The target was a type II toxin-antitoxin system RelE/ParE family toxin from Balneolaceae.

Target sequence: MAEKLPVIWSRESSAKVEEIKAYLLEEWSKKEVESFLKELKSFEDRIELFPKLYPASQKRSNMRKAVITKQQSVIYQVLESTIQIVTILDNRQDN

Starting binder sequence: MSKKVEETEKFKEFKAKLDEAIGIIFDNLHDKENIKEAFEELMEKIRKLYGKDFNDEQYKYLIKYVYKQEKYYLKILKEKKKQ

The two are predicted to dock like this:
Amino acid sequence: MAEKLPVIWSRESSAKVEEIKAYLLEEWSKKEVESFLKELKSFEDRIELFPKLYPASQKRSNMRKAVITKQQSVIYQVLESTIQIVTILDNRQDN
Amino acid sequence: MSKKVEETEKFKEFKAKLDEAIGIIFDNLHDKENIKEAFEELMEKIRKLYGKDFNDEQYKYLIKYVYKQEKYYLKILKEKKKQ
């Protein structure tokens, strides 16, 4: 059954998740943390089944960028047998 | 008379996920190659479920449905580029 690809979170992407959680809890509330985690889980579930739903980078066709909230985008790669979460881009600092 | 597709629990569950995926494609993919690649992936998933979760009628419906969505979106995209 090759219907889902395992999603692997890099050390950097995992660290970014913790940073975003801490920021949301400190500057906003527990509700915003819960919403962020729900969006991440929903995103993970979608790409496990349909890895190619989000646009590929023009420079590297296996790198994809998914906007998951107004403030966060996930950068991921679709490899032969896995999906690698490379990092999370967070634009809260600029806006 | 045209027959309605049997809506088994597995068919309804997959159709809901398929509809969500198509919506995400519409919202996030705006170039022809990415769109074609994503829709081909949807069709591949349907083909893998043929004979397991889906009978002939369900399979034909889903493939036709996805193909119509792809053609529709590519047509809309082409019209937007003419502006």

Every structure and effect reported here was computed, and none was measured.

The p.Glu20Lys/p.Glu41Asp/p.Lys45Leu variant, modelled in complex with the target, was seemingly a far weaker binder than the starting design, which remained the template. No reliable pose emerged. Binder Glu20 had formed a salt bridge with target Arg46, while Glu41 and Lys45 had hydrogen-bonded to the target backbone. Charge repulsion at Arg46 and lost hydrogen bonds were plausible but inseparable causes.

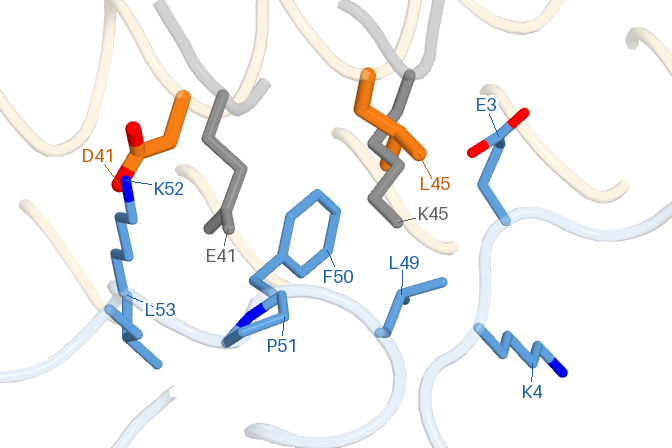
Mutations p.Lys45Leu and p.Glu41Asp near target Glu3, Leu49, Phe50 and Lys52, with old side chains gray, new ones orange and target residues blue. In every panel, a dashed line is a polar contact in that particular model; the text follows the consensus of the predictions, so the two can differ.

Upon p.Asn34Leu, the complex was predicted to form about as readily, and the template was kept. In the binder's second helix, Asn34 had only grazed target Pro55, Ala56 and Arg64. Leucine rested against Pro55, but this peripheral hydrophobic contact apparently added little.

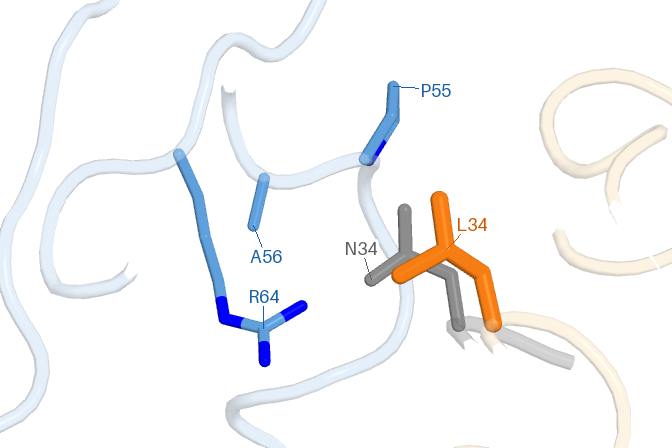
Mutation p.Asn34Leu beside target Pro55, Ala56 and Arg64.

With p.Asn34Val/p.Glu37Trp applied, predicted binding was greatly reduced, and the pair was discarded. The binder could not be placed with confidence. Its Glu37 had formed salt bridges with target Lys52 and Arg64, which neutral tryptophan cannot do. That seemed the likelier cause, although valine is also a poor helix former.

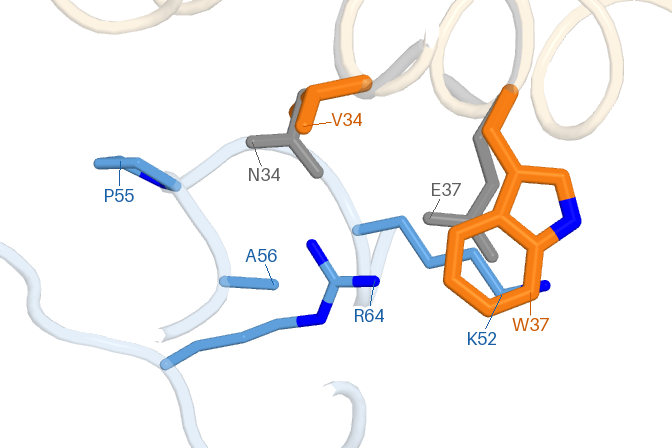
Mutations p.Glu37Trp and p.Asn34Val, overlaid on the earlier pose, near target Lys52, Pro55 and Arg64.

It appeared that p.Ala21Val/p.Glu41Met left predicted affinity far lower, so neither mutation was kept. Ala21, in the binder's first helix, had nestled against target Phe50 and Leu53, where a branched side chain might not fit. Methionine also removed the carboxylate beside target Lys52. With no dependable pose, both explanations remained tentative.

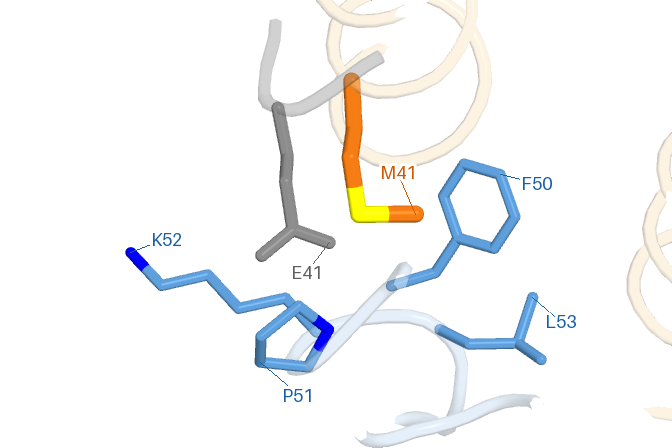
Mutation p.Glu41Met beside target Phe50, Pro51, Lys52 and Leu53.

The p.Lys45Asp variant was modelled as a weaker binder than the template and was rejected. Binder Lys45 had lain against target Phe50 and donated hydrogen bonds to the backbone of target Glu3 and Leu49. Aspartate, short and acidic, was presumably unable to do either, though its pose was uncertain.

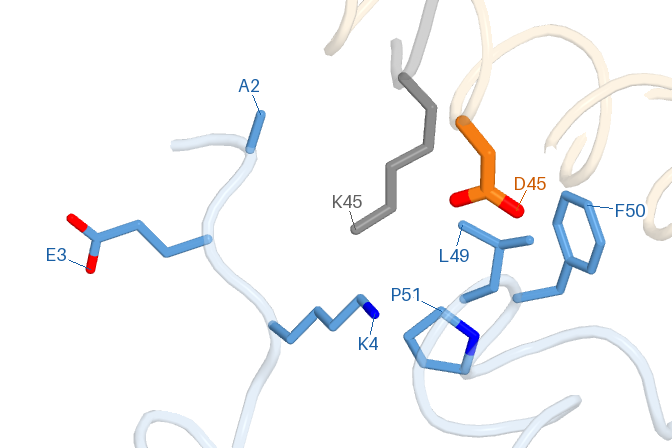
Mutation p.Lys45Asp near target Glu3, Leu49 and Phe50.

Upon p.Lys17Tyr, the complex was expected to form less readily, and the template stood. Lys17, in the binder's first helix, had leaned on target Leu49. The variant had no convincing pose, but a rigid ring may have been a poor substitute for lysine's long, flexible chain.

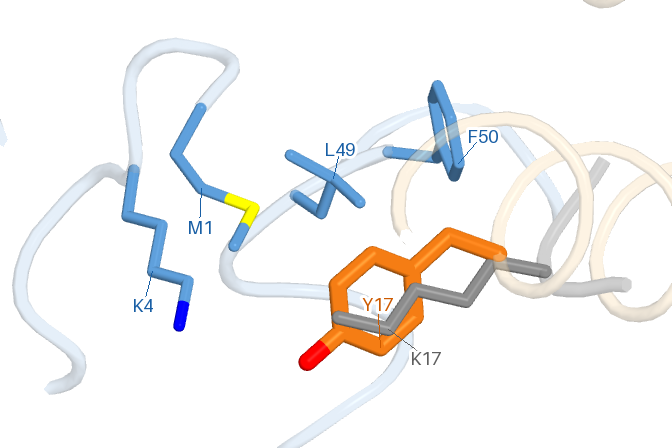
Mutation p.Lys17Tyr near target Lys4, Leu49 and Phe50.

With p.Asn34Lys/p.Leu42Phe/p.Lys45Ala applied, computed binding fell sharply, and the set was dropped. Binder Leu42 and Lys45 had both touched target Phe50, so enlarging one and truncating the other could have spoiled the fit around that ring. Lys34 also introduced positive charge near target Arg64. No trustworthy pose was available to distinguish these possibilities.

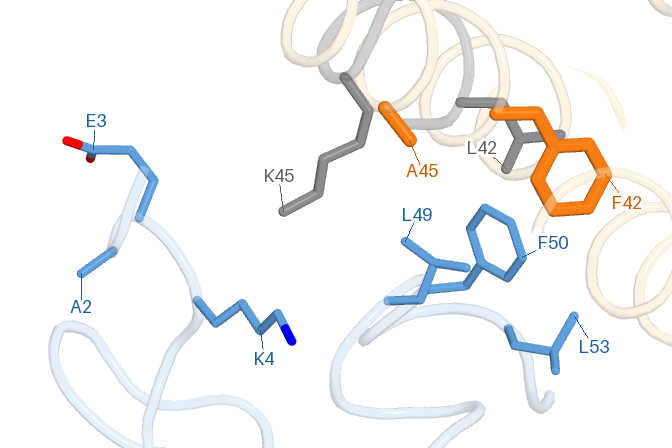
Mutations p.Lys45Ala and p.Leu42Phe near target Glu3, Leu49, Phe50 and Leu53.

It seemed that p.Ala21Val/p.Lys48Ala left predicted affinity much lower, and the template was unchanged. The pose was again unresolved. Binder Lys48 had merely brushed target Ala2, whereas Ala21 sat centrally against target Phe50 and Leu53. This second setback involving Val21 suggested crowding, although valine was never tested alone.

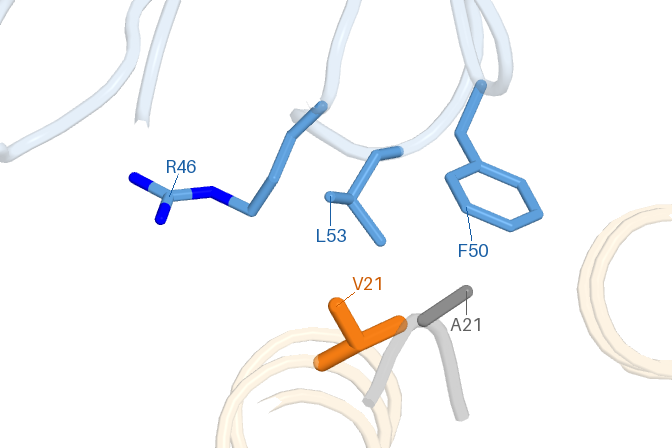
Mutation p.Ala21Val beside target Arg46, Phe50 and Leu53.

Modelled with the target, the p.Lys17Glu variant was seemingly a weaker binder and was set aside. Where lysine had packed against target Leu49, glutamate only skimmed Leu49 and Phe50. The shorter hydrocarbon stem or the reversed charge may have been responsible.

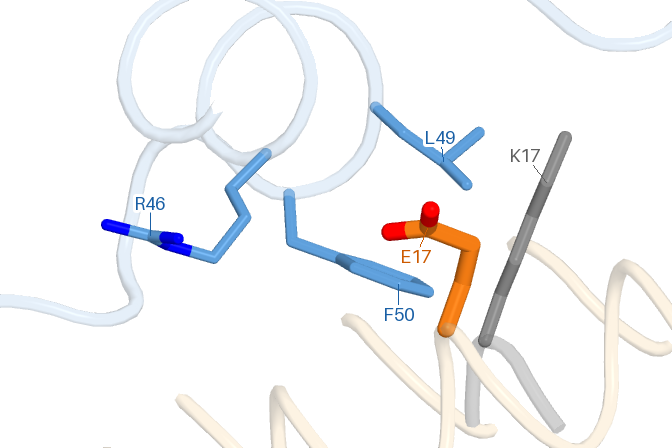
Mutation p.Lys17Glu near target Arg46, Leu49 and Phe50.

Upon p.Gly23Ser/p.Glu41Asp, the complex was predicted to form more readily, and this variant became the template. Binder position 23 made no stable target contact before or after, though serine may have steadied the first helix relative to glycine. Asp41 still touched target Lys52 but gave up glutamate's backbone hydrogen bond and its contacts with target Phe50 and Pro51. Binder Lys48 gained contact with target Glu3, while binder Lys45 lost its hydrogen bond there. These shifts did not clearly explain the gain, but Asp41 was evidently acceptable here, which turned suspicion toward its companions in the first round.

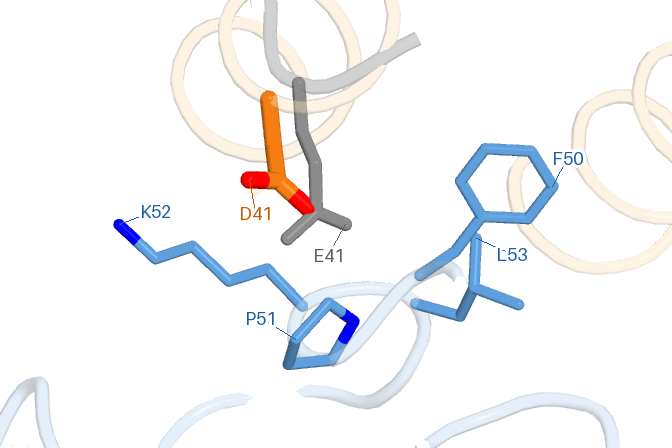
Mutation p.Glu41Asp beside target Phe50, Pro51, Lys52 and Leu53.

With p.Phe14Glu applied, predicted binding was greatly reduced, and phenylalanine was retained. Phe14, in the binder's first helix, had packed against target Phe50. Glutamate made no lasting target contact, and binder Lys48 also parted from target Glu3. A charged group was presumably ill suited to covering an aromatic ring.

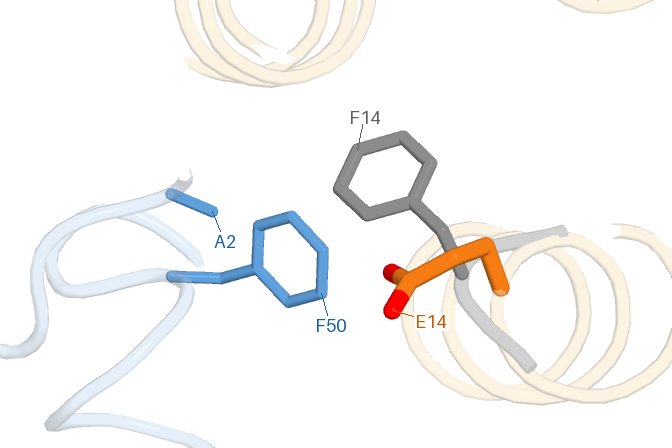
Mutation p.Phe14Glu near target Ala2 and Phe50.

It appeared that p.Leu42Met left predicted affinity higher, and the mutation entered the template. Like leucine, methionine contacted target Phe50 from the binder's second helix. In addition, binder Leu18 now reached Phe50, and binder Leu49 met target Glu3. The unbranched, flexible side chain may have let both helices settle more closely around the ring.

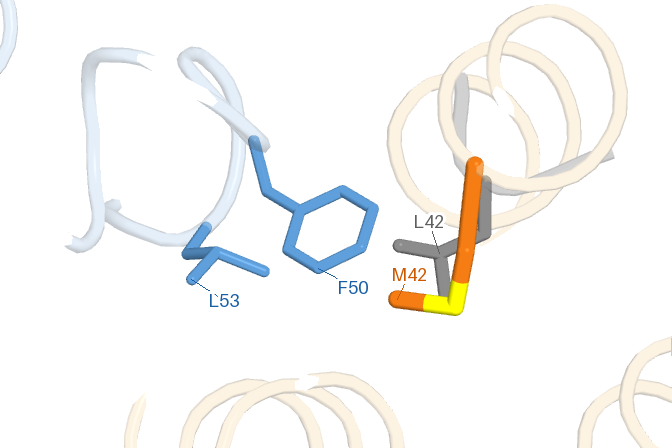
Mutation p.Leu42Met beside target Phe50 and Leu53.

The p.Glu20Asp/p.Ile24Val/p.Asn34Ser variant was modelled as a stronger binder, and all three mutations were carried forward. Binder Asp20 preserved the salt bridge to target Arg46 without glutamate's additional packing. Val24 covered target Arg46, Leu53 and Tyr54, as isoleucine had, and Ser34 lost a faint contact with target Ala56. Smaller side chains thus sufficed, but the contacts did not reveal the source of the gain.

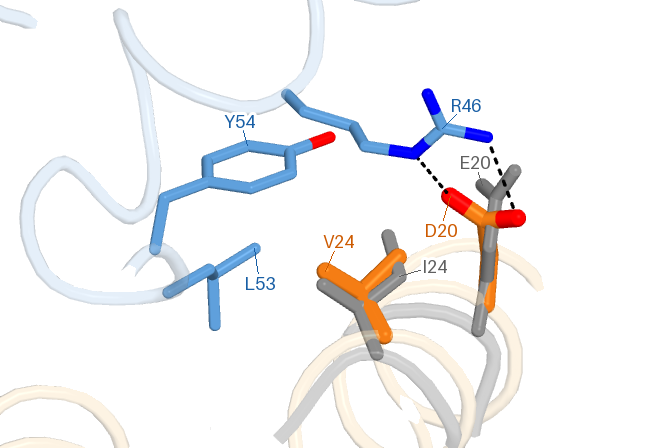
Mutations p.Ile24Val and p.Glu20Asp beside target Arg46, Leu53 and Tyr54.

Upon p.Asp20Tyr/p.Ile25Val/p.Met42Trp, the complex was expected to form far less readily, and the template was kept. No credible pose was obtained. Tyrosine removed the binder's charge partner for target Arg46, valine shortened a side chain that had touched target Leu53, and tryptophan added bulk beside target Phe50. Any of these could have contributed.

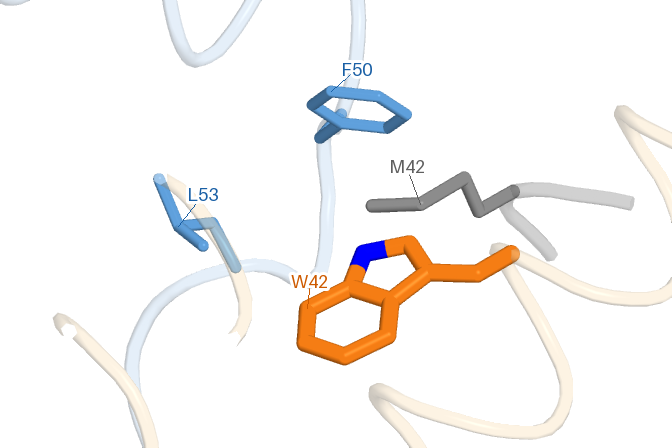
Mutation p.Met42Trp near target Phe50 and Leu53.

With p.Leu29Gly/p.Met42Gln/p.Lys52Arg applied, predicted binding was roughly maintained, and the template was not replaced. Glycine in the binder's interhelical loop abandoned leucine's contacts with target Leu53, Tyr54 and Pro55, while Gln42 still lay against target Phe50. Binder Arg52, unlike the lysine before it, formed a salt bridge with target Glu3. Binder Asn28 and His30 gained hydrogen bonds to the backbone of target Val67 and Leu53, respectively, but binder Glu37 lost its salt bridge to target Lys52. Gains and losses may have cancelled.

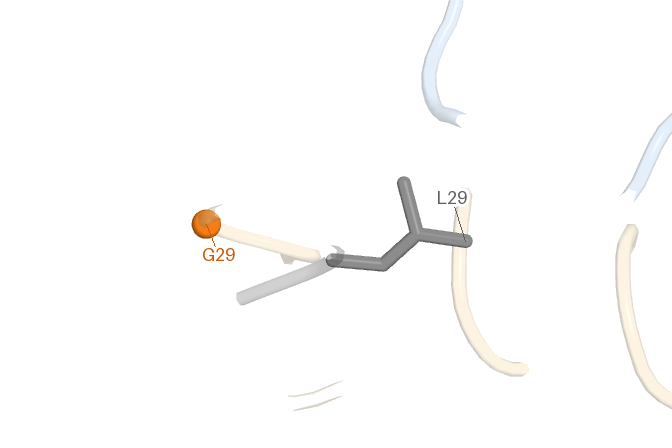
Mutation p.Leu29Gly, with the old binder overlaid on the new pose and no target residue close enough to be drawn.

It seemed that p.Lys17Asn left predicted affinity lower, and lysine was retained. Asparagine still touched target Leu49 and removed a positive charge that had lain close to target Lys4. However, binder Asn28 and Leu29 lost contact with target Tyr54, and Leu29 also left target Leu53. New contacts from the second helix, including a hydrogen bond from binder Asp41 to the backbone of target Lys52, apparently did not compensate. Lysine's length may have helped to seat the first helix.

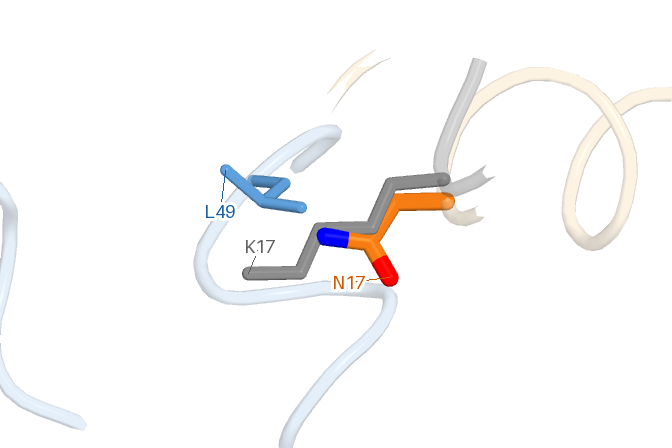
Mutation p.Lys17Asn beside target Leu49.

The p.Lys17Met/p.Ala38Tyr/p.Leu49Asn variant, as modelled, was a far weaker binder and was rejected. Its placement was unreliable. Besides replacing Lys17 again, it introduced a large ring where binder Ala38 had just reached target Lys52, and a polar group where binder Leu49 had rested on target Glu3. Crowding at position 38 was conceivable, but no mutation could be singled out.

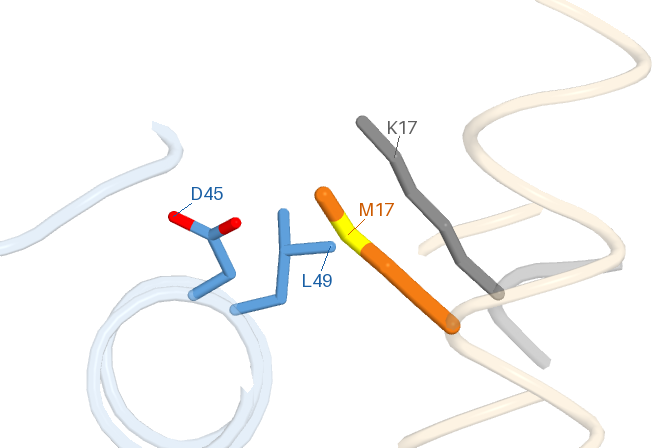
Mutation p.Lys17Met near target Asp45 and Leu49.

Upon p.Asn28Gly, the complex was predicted to form about as readily, and the template stood. The end of the binder's first helix lost its contact with target Tyr54, binder Leu29 withdrew from target Leu53 and Tyr54, and binder Glu37 lost its salt bridge to target Lys52. In possible compensation, binder Ser34 and Ala38 met target Pro55 and Leu53, respectively, and Asp41 hydrogen-bonded to the backbone of target Lys52. Similar losses around Tyr54 had accompanied p.Lys17Asn, so they probably did not explain that decline alone.

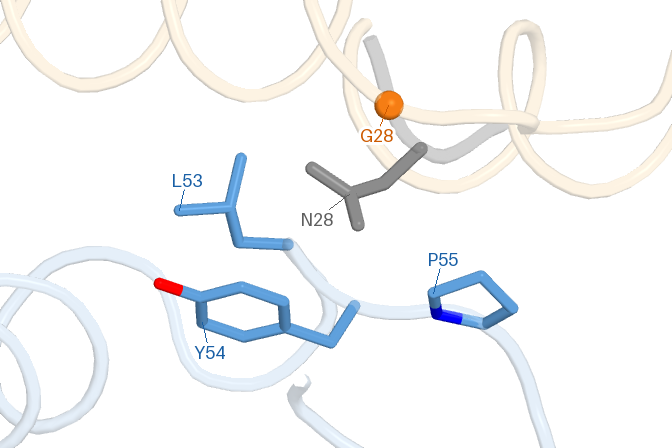
Mutation p.Asn28Gly near target Leu53, Tyr54 and Pro55.

The best design was therefore the template from the thirteenth round, carrying p.Glu20Asp/p.Gly23Ser/p.Ile24Val/p.Asn34Ser/p.Glu41Asp/p.Leu42Met. Its interface was confidently modelled, and it was predicted to bind far better than the starting design.

Final binder sequence: MSKKVEETEKFKEFKAKLDDAISVIFDNLHDKESIKEAFEDMMEKIRKLYGKDFNDEQYKYLIKYVYKQEKYYLKILKEKKKQ

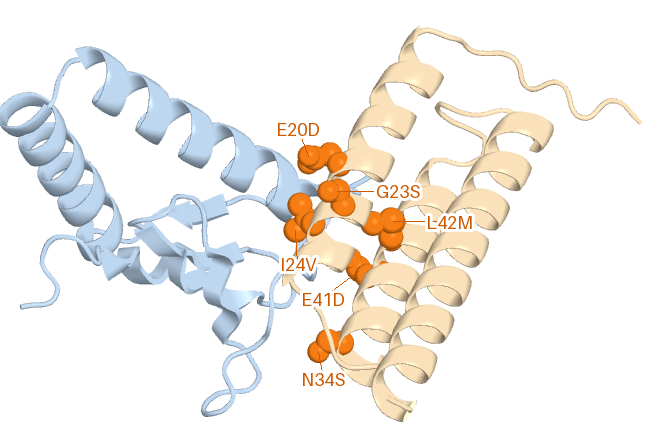
The final complex, with the target pale blue, the binder pale orange and side chains that differ from the start as orange spheres.

Overall, the predictions favored a close hydrophobic fit around target Phe50 and Leu53, supplied by binder Phe14, Leu18, Ala21, Val24, Ile25 and Met42. Position 14 appeared to need a nonpolar side chain, position 21 probably a small one, and position 42 a flexible one of moderate size. Around this core, the favored design placed acidic residues at binder positions 20, 37 and 41, facing target Arg46, Lys52 and Arg64, and lysines at 17 and 45, beside target Leu49. Binder positions 28, 29 and 34 were more forgiving. The predictions argued against a charge at position 14, against the tested replacements of Lys17 and Lys45 and, less certainly because mutations came together, against removing the acids or adding bulky rings at positions 37, 38 and 42.